User: The target is bacterial NrdH-redoxin: MADTRLVIYSTPTCPYCKRAKEYLFRKGIPYAEHNVAADRDAAREMVKKSGQLSVPVITIDDKVIVGFNQTQLDRLLSTPRRALEPGAPSSGPGNNNRGLI

The starting antibody Fv, numbered sequentially along each chain, is: VH: QVQLVQSGAEVKKPGASVKLSCKASGYTFTDHHIHWVRQAPGQSLEWLGWILPSDGNTQYSQKFQDRVTITRDTSARTSYMELSSLRSGDTAVYFCARKNDNMYSIPLQYWGKGTLVTVSS VL: DIQMTQSPDSLAVSLGERATINCKSSQSLYNFLALKYLLAWYQQKPGQPPKVLIYWASTRLSGVPDRFSASGSGTDFTLTISSLQAADVAVYYCHQSANFPPTFGQGTKVEIK

Here is the predicted structure of the unmutated complex.
């Protein structure tokens, strides 16, 4: 799992989480999944990153996406993968946020 | 004690931009999202977006995402909200707010006093 | 977006009498992580920012008087002021954060009759 850039925080019964995973499967995008209903440390991590309790929460490198936003995912996934290195900016080239700067 | 101190009232013409500030004190600025919420005269509250100061990640209301930009300066413990292409419908009081300290509690407990922005020709 | 509809839009109540405000959401506000409905009630007086009274549908924030109570589940929620006081004249908003983006009701103005 060391080379996946996408993490999804989900629950087993969440319809938007299922849609998000189906989208990632169709695109052939590898991802790590945290079931926040079963893993309290993952739930705490999700809340710290997103500031809220709803699933899904998707991270791509250091960018945080709340909910399933296919347009935003398409934009971020077209960006070249970042090298894995310490201190990479957490506010990197996430397009859902940059489109408004 | 948590305080959010907002910048003073602004008067703008249609088509201009405004940049408002919200200075935080009494807590670790980088640990908590700052929300921006506005209220037009006589109207309900309308959420604009949030930022997490530690990493600069933002989320925006779809209605405003093309015109709003939320930033922060961690050394100044200040968040900024800029709204561009102003129109008369943007006349409102703009608040910054922060959640309660309880991680699983979600109310916006701490509010600035608000900044009135008036857009008129 | 979750639509939040309050009723009534305004309410006039005699001092010492009960005031009841309803809020309906367009979908369930239940959250499986919190095991709570993510519905809050705010009070706003003229010239002031909103003040949270109730969160998790029924939990009073510390310092909020006992005359404020709230209940509800699913999509239907109620705020009750058991004995209205002059200090309770305000606009009241329900607010959901169960689904992004967070949204507010249109408000209910409470006045002394």
């Amino acid at each position: 799992m060391a080379d996946t850039r996408l993490v999804i925080y989900s629950t087993p019964t969440c319809p938007y989480c299922k849609r998000a995973k189906e989208y990632l499967f169709r695109k052939g995008i590898p991802y790590a999944e945290h079931n926040v209903a079963a893993d309290r440390d993952a739930a705490r991590e999700m809340v710290k990153k997103s500031g809220q309790l709803s699933v899904p929460v998707i991270t791509i490198d250091d960018k945080v996406i709340v909910g399933f936003n296919q347009t935003q995912l398409d934009r971020l996934l077209s960006t070249p993968r970042r090298a894995l290195e310490p201190g990479a900016p957490s506010s990197g080239p996430g397009n859902n946020n940059r489109g408004l700067i | 004690q948590v305080q959010l101190v907002q910048s003073g009232a602004e008067v703008k013409k249609p088509g201009a931009s405004v940049k408002l500030s919200c200075k935080a004190s009494g807590y670790t600025f980088t640990d908590h999202h700052i929300h921006w919420v506005r209220q037009a005269p006589g109207q309900s509250l309308e959420w604009l977006g949030w930022i997490l100061p530690s990493d600069g990640n933002t989320q925006y209301s779809q209605k405003f995402q093309d015109r709003v930009t939320i930033t922060r300066d961690t050394s100044a413990r200040t968040s900024y909200m800029e709204l561009s292409s102003l129109r008369s419908g943007d006349t409102a009081v703009y608040f910054c707010a922060r959640k309660n300290d309880n991680m699983y509690s979600i109310p916006l407990q701490y509010w600035g006093k608000g900044t009135l922005v008036t857009v008129s020709s | 977006d979750i639509q939040m509809t309050q009723s009534p839009d305004s309410l006039a109540v005699s001092l010492g009498e009960r005031a009841t405000i309803n809020c309906k959401s367009s979908q369930s506000l239940y959250n499986f992580l919190a095991l709570k409905y993510l519905l809050a009630w705010y009070q706003q007086k003229p010239g002031q920012p909103p003040k949270v009274l109730i969160y998790w549908a029924s939990t009073r924030l510390s310092g909020v008087p006992d005359r404020f109570s709230a209940s509800g589940s699913g999509t239907d929620f109620t705020l009750t002021i058991s004995s209205l006081q002059a200090a309770d004249v305000a606009v009241y908003y329900c607010h959901q954060s169960a689904n992004f983006p967070p949204t507010f009701g249109q408000g209910t103005k409470v006045e002394i009759k």

Model: All structures and binding effects described here are computed predictions, not measurements.

User: What happens with leucine in place of heavy-chain Gly56 and leucine in place of light-chain Phe100?

Model: The design is far less likely to bind, by the model, and has no reliable placement on the target. Originally, Phe100 rests against target Val66, while Gly56 makes no stable contact. Losing the ring or glycine's backbone freedom could be responsible. The starting antibody remains the working design.

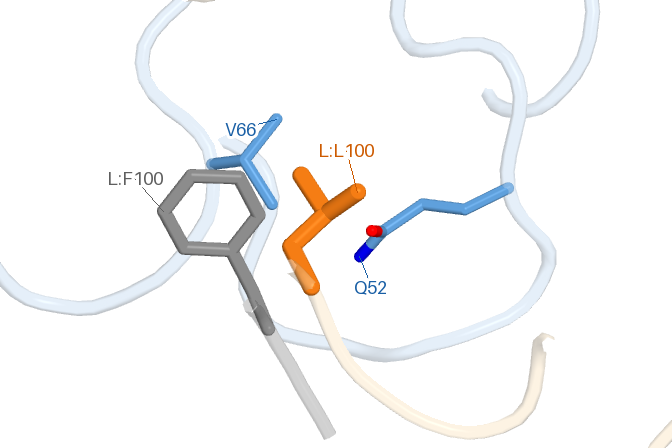
Leucine in place of light-chain Phe100 near target Gln52 and Val66, with the old side chain gray, the new one orange and target residues blue. The close-ups each come from a single predicted structure, whose polar contacts are dashed; the discussion ignores those that don't recur across predictions.

User: And isoleucine in place of heavy-chain Leu52, with valine in place of heavy-chain Thr58?

Model: This is expected to be a much weaker binder, so neither mutation stays. Leu52 only grazes target Lys48 and Lys49, and Thr58 has no consistent partner, yet no convincing complex emerges once both change. Such sparse contacts do not explain the loss.

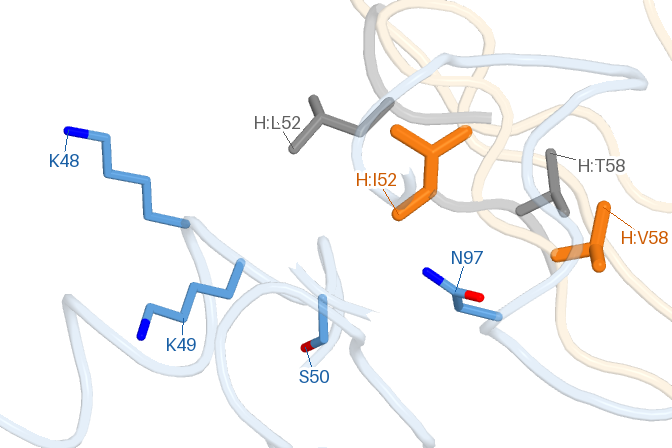
Isoleucine and valine in place of heavy-chain Leu52 and Thr58, with target Lys48, Lys49, Ser50 and Asn97.

User: What about asparagine in place of heavy-chain Leu52?

Model: The modelled interaction gets stronger, and this becomes the working design. Asparagine's amide hydrogen-bonds to the backbone of target Lys48 and Lys49, near a helix end, which neither a leucine nor an isoleucine side chain can do. The antibody shifts, and heavy-chain His33 bonds to the backbone of target Ser50. These gains apparently outweigh some lost packing around target Leu53.

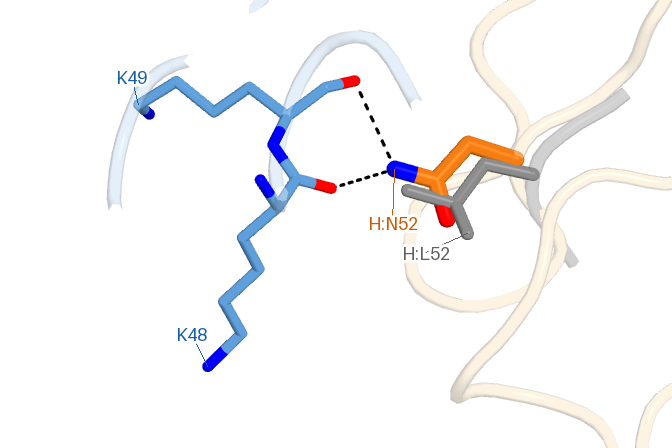
Asparagine in place of heavy-chain Leu52, beside target Lys48 and Lys49.

User: How about phenylalanine in place of heavy-chain Thr58 and asparagine in place of heavy-chain Ser105?

Model: Predicted binding is far weaker, and the pair is dropped. Position 105 touches target Leu53 either way, but Phe58 newly reaches Asn97 and Leu100 near the target's C-terminus. The antibody moves, parting heavy-chain Trp50 from target Gln52 and breaking heavy-chain Asn52's bonds to the target backbone. The new contacts may come at the main site's expense.

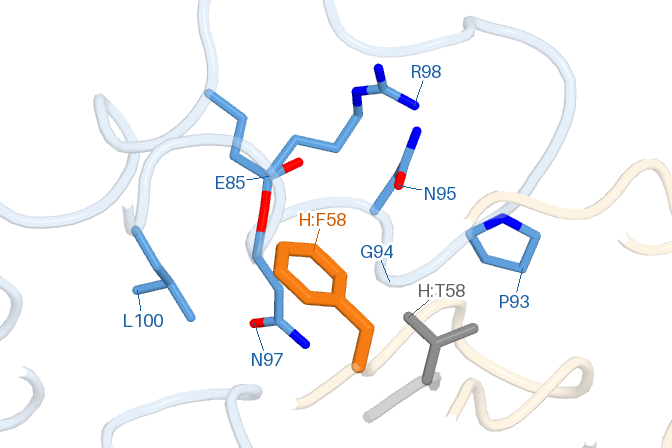
Phenylalanine in place of heavy-chain Thr58, with target residues including Asn97, Arg98 and Leu100.

User: What follows from asparagine in place of heavy-chain Trp50 and glutamine in place of heavy-chain Ile106?

Model: The design is more likely to bind, by the model, and both mutations are carried forward. Trp50 lies against target Gln52 and Val66, whereas the smaller Asn50 just brushes target Ser50. Gln106 reaches target Leu53, which Ile106 no longer holds. As the antibody resettles, heavy-chain His33 and Gln59 bond to the backbone of target Gly51 and Val64, respectively, though heavy-chain Asn52 loses its bond to target Lys49. The overall fit may be closer, but neither mutation can be credited alone.

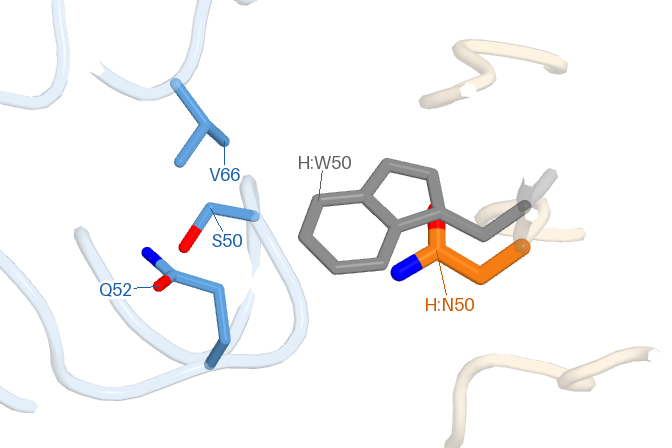
Asparagine in place of heavy-chain Trp50, near target Ser50, Gln52 and Val66.

User: And asparagine in place of heavy-chain His33, with glutamate in place of heavy-chain Tyr104?

Model: A much weaker binder is expected, with no dependable bound arrangement, so the working design stands. His33 nestles against target Ser50 and Gly51 and bonds to the backbone there and at Lys49, while Tyr104 touches target Leu53. Either replacement could undo this grip.

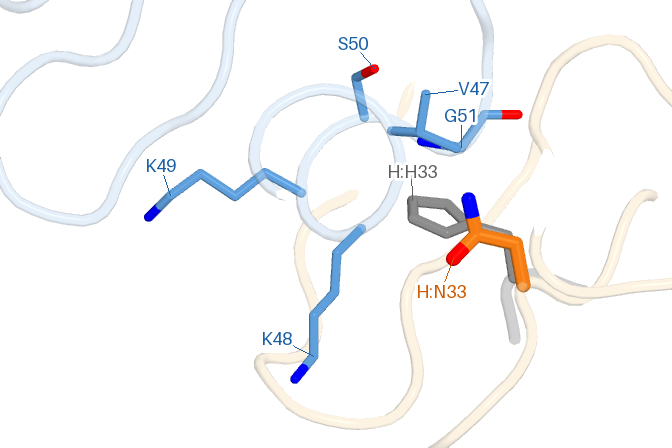
Asparagine in place of heavy-chain His33, overlaid on the earlier pose, with target Val47 through Gly51.

User: What about glutamine in place of heavy-chain Asn57 and isoleucine in place of light-chain Leu33?

Model: Together they make the modelled interaction stronger and join the working design. Gln57 preserves the backbone hydrogen bonds to target Asp62 and Val64, though contact with Lys63 goes. Ile33 keeps target Val36 and Leu53 and adds Thr11, and a shift brings heavy-chain Gln106 against target Gln52. Isoleucine's branching may suit this largely nonpolar patch, although its effect is not isolated.

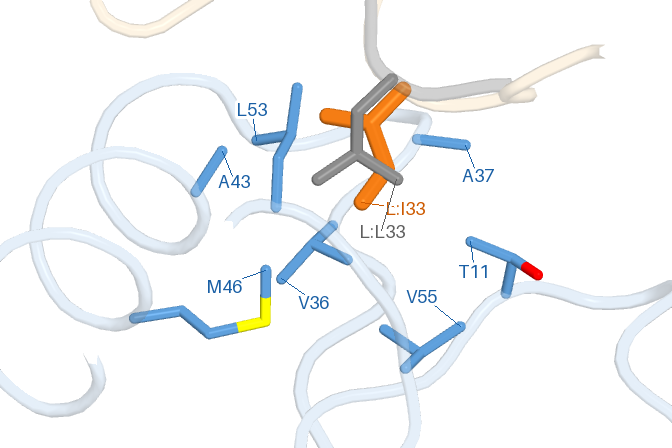
Isoleucine in place of light-chain Leu33, with target residues including Thr11, Val36 and Leu53.

User: What does glutamate in place of heavy-chain Asp31 do?

Model: Predicted binding is essentially unchanged, so Asp31 stays. The pose moves, but neither acidic side chain holds on to the target, which probably makes the extra length unimportant.

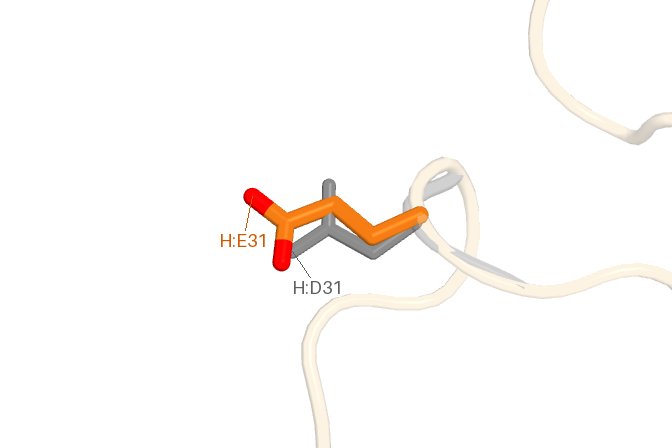
Glutamate in place of heavy-chain Asp31, with the old binder overlaid on the new pose and no target residue close enough to draw.

User: And arginine in place of heavy-chain Gln59?

Model: The modelled interaction gets weaker, and Gln59 is retained. Arginine keeps the backbone bond to target Val64 and the contact with Val66, and adds packing against Val64. Elsewhere, light-chain Phe100 loses target Gln52, so the longer, charged side chain may disturb neighbouring packing.

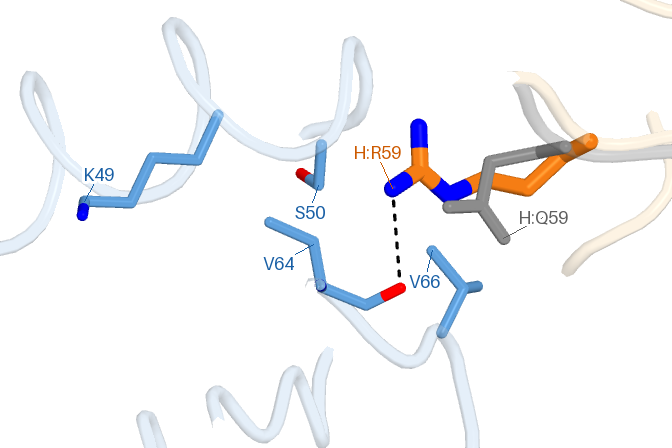
Arginine in place of heavy-chain Gln59, near target Lys49, Ser50, Val64 and Val66.

User: How about proline in place of heavy-chain Met103 and leucine in place of light-chain Ile33?

Model: This design is expected to be a weaker binder and is set aside. Met103 spans Ala43, Arg44 and Val47 on a target helix, while proline reaches only Val47. Returning to Leu33 gives up target Thr11. Thinner packing at either site could explain the decline, despite new heavy-chain contacts with target Arg98 in the shifted pose.

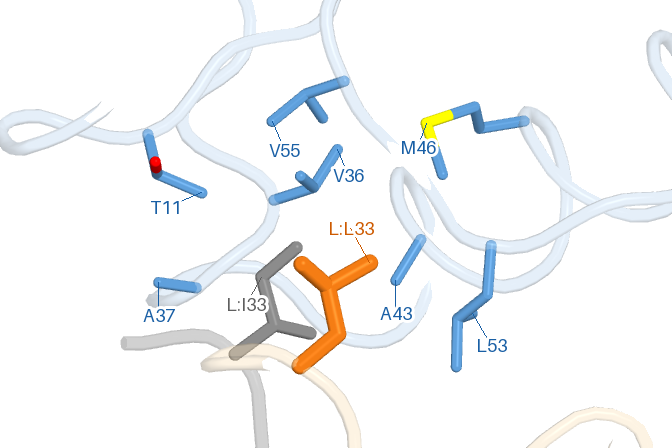
Leucine in place of light-chain Ile33, with target residues including Thr11, Val36 and Leu53.

User: What happens with glutamate in place of light-chain Ile33 and isoleucine in place of light-chain Leu38?

Model: Binding becomes far less likely, by the model, which settles on no clear complex. Both original residues touch target Leu53, with Ile33 also meeting Thr11 and Val36, and both stay. Burying a charge there is plausibly costly, though the altered branching at position 38 may matter too.

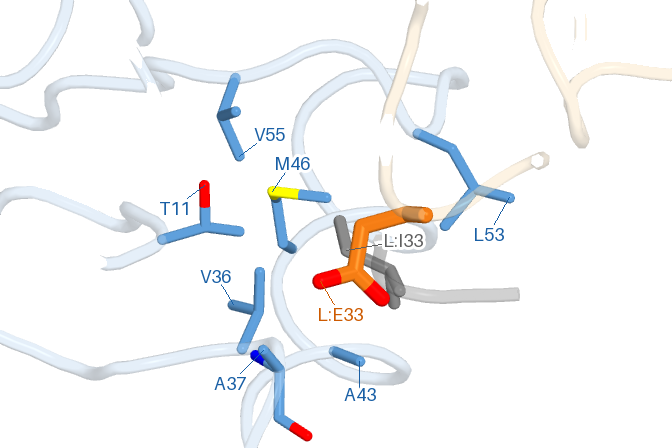
Glutamate in place of light-chain Ile33, with target residues including Thr11, Val36 and Leu53.

User: And proline in place of light-chain Asn31, with alanine in place of light-chain Leu38?

Model: The prediction is a much weaker binder with no trustworthy pose, so neither is adopted. Asn31 and Leu38 both lie against target Leu53, and Asn31 bonds to its backbone. Proline cannot donate a hydrogen bond and alanine has little reach, so either could loosen that hold.

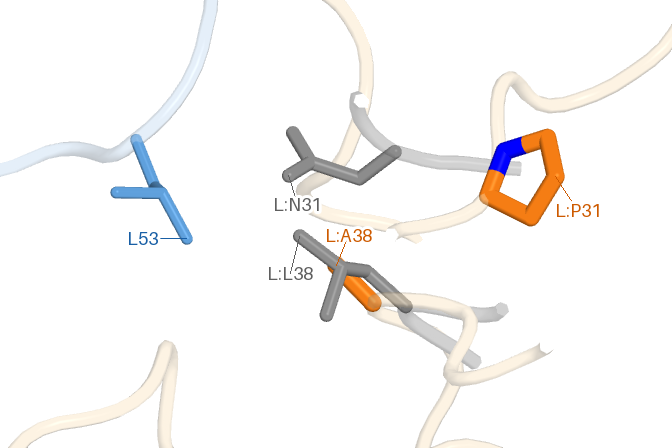
Proline and alanine in place of light-chain Asn31 and Leu38, overlaid on the earlier pose beside target Leu53.

User: What about glutamate in place of heavy-chain Tyr104 by itself?

Model: The modelled interaction gets far weaker, and Tyr104 stays. Tyrosine only skims target Arg40, Ala43 and Leu53, whereas glutamate meets Val47, Gly51 and Gln52. The interface rearranges, and despite some new contacts, heavy-chain His33 and Gln57 lose their backbone bonds to target Gly51 and Asp62, respectively. The harm may therefore come from repositioning the antibody. This also means the earlier paired loss cannot be pinned on replacing His33.

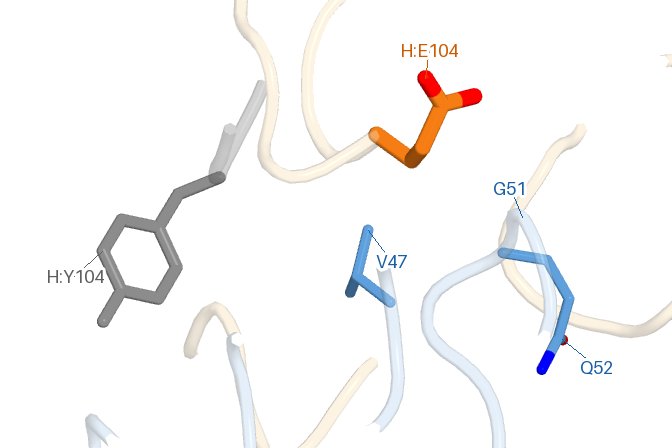
Glutamate in place of heavy-chain Tyr104 near target Val47, Gly51 and Gln52, with the old binder overlaid on the new pose.

User: And leucine in place of heavy-chain Gln106, with serine in place of light-chain Asn31?

Model: By the model, this is much less likely to bind, leaving the working design as it is. Leu106 keeps target Leu53 but loses Gln52. The shorter Ser31 hardly reaches target Leu53 and lacks asparagine's bond to its backbone. Both losses may contribute.

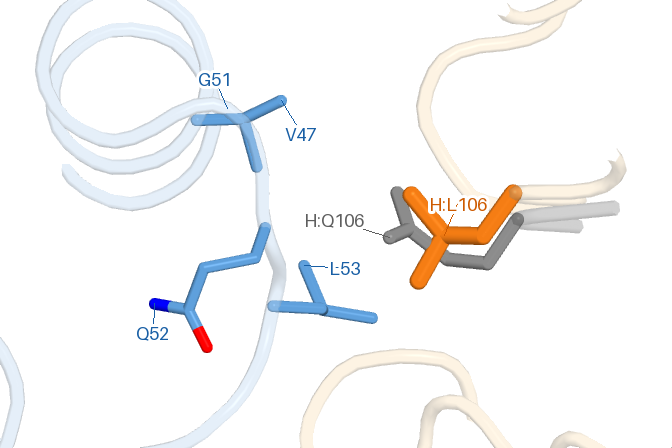
Leucine in place of heavy-chain Gln106, near target Val47, Gly51, Gln52 and Leu53.

User: What does arginine in place of light-chain Ala34 do?

Model: A weaker binder is expected, so alanine remains. Either residue only brushes target Leu53, but heavy-chain Met103 loses target Ala43, and light-chain Ile33 and Phe100 lose target Thr11 and Gln52, respectively. Arginine seems to unsettle other packing without adding any of its own.

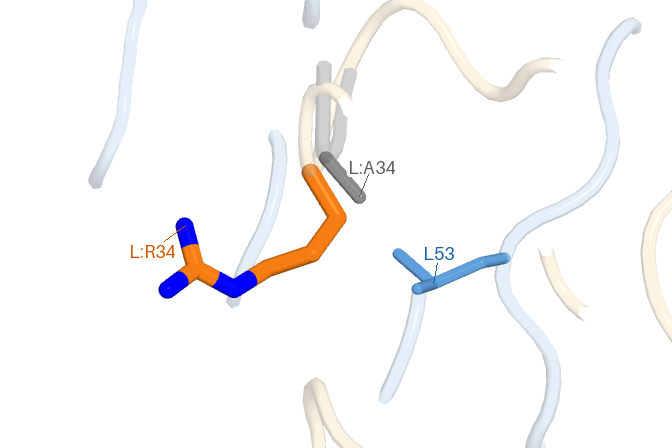
Arginine in place of light-chain Ala34, beside target Leu53.

User: Which design comes out best overall?

Model: The working design, carrying heavy-chain Asn50, Asn52, Gln57 and Gln106 with light-chain Ile33, is expected to be a far stronger binder than the start, and its interface is confidently predicted. Its sequence is: VH: QVQLVQSGAEVKKPGASVKLSCKASGYTFTDHHIHWVRQAPGQSLEWLGNINPSDGQTQYSQKFQDRVTITRDTSARTSYMELSSLRSGDTAVYFCARKNDNMYSQPLQYWGKGTLVTVSS VL: DIQMTQSPDSLAVSLGERATINCKSSQSLYNFIALKYLLAWYQQKPGQPPKVLIYWASTRLSGVPDRFSASGSGTDFTLTISSLQAADVAVYYCHQSANFPPTFGQGTKVEIK

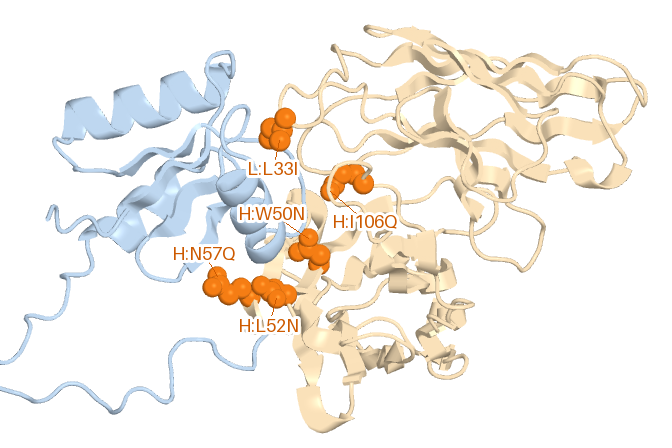
The whole final complex, with the target pale blue, the binder pale orange and side chains that differ from the start as orange spheres.

User: So what does this target want from a binder?

Model: The predictions favor polar side chains that hydrogen-bond to its exposed backbone. Heavy-chain Asn52 reaches target Lys48 and is the only gain traced to a single mutation. Heavy-chain His33 and Lys99 engage target Gly51, heavy-chain Gln57 and Gln59 cover target Asp62 and Val64 between them, and light-chain Asn31 holds target Leu53.

Around those bonds, they favor close, mostly nonpolar packing. Light-chain Ile33 and Leu38 join heavy-chain Gln106 around target Leu53, the long heavy-chain Met103 lies along the target helix, and the aromatic light-chain Phe100 meets target Gln52 and Val66.

They disfavor glutamate at heavy-chain 104 and arginine at heavy-chain 59 or light-chain 34. Less certainly, because those mutations come in pairs, they also argue against a charge at light-chain 33, replacing heavy-chain Thr58, and shortening the side chains that meet target Leu53 or the helix.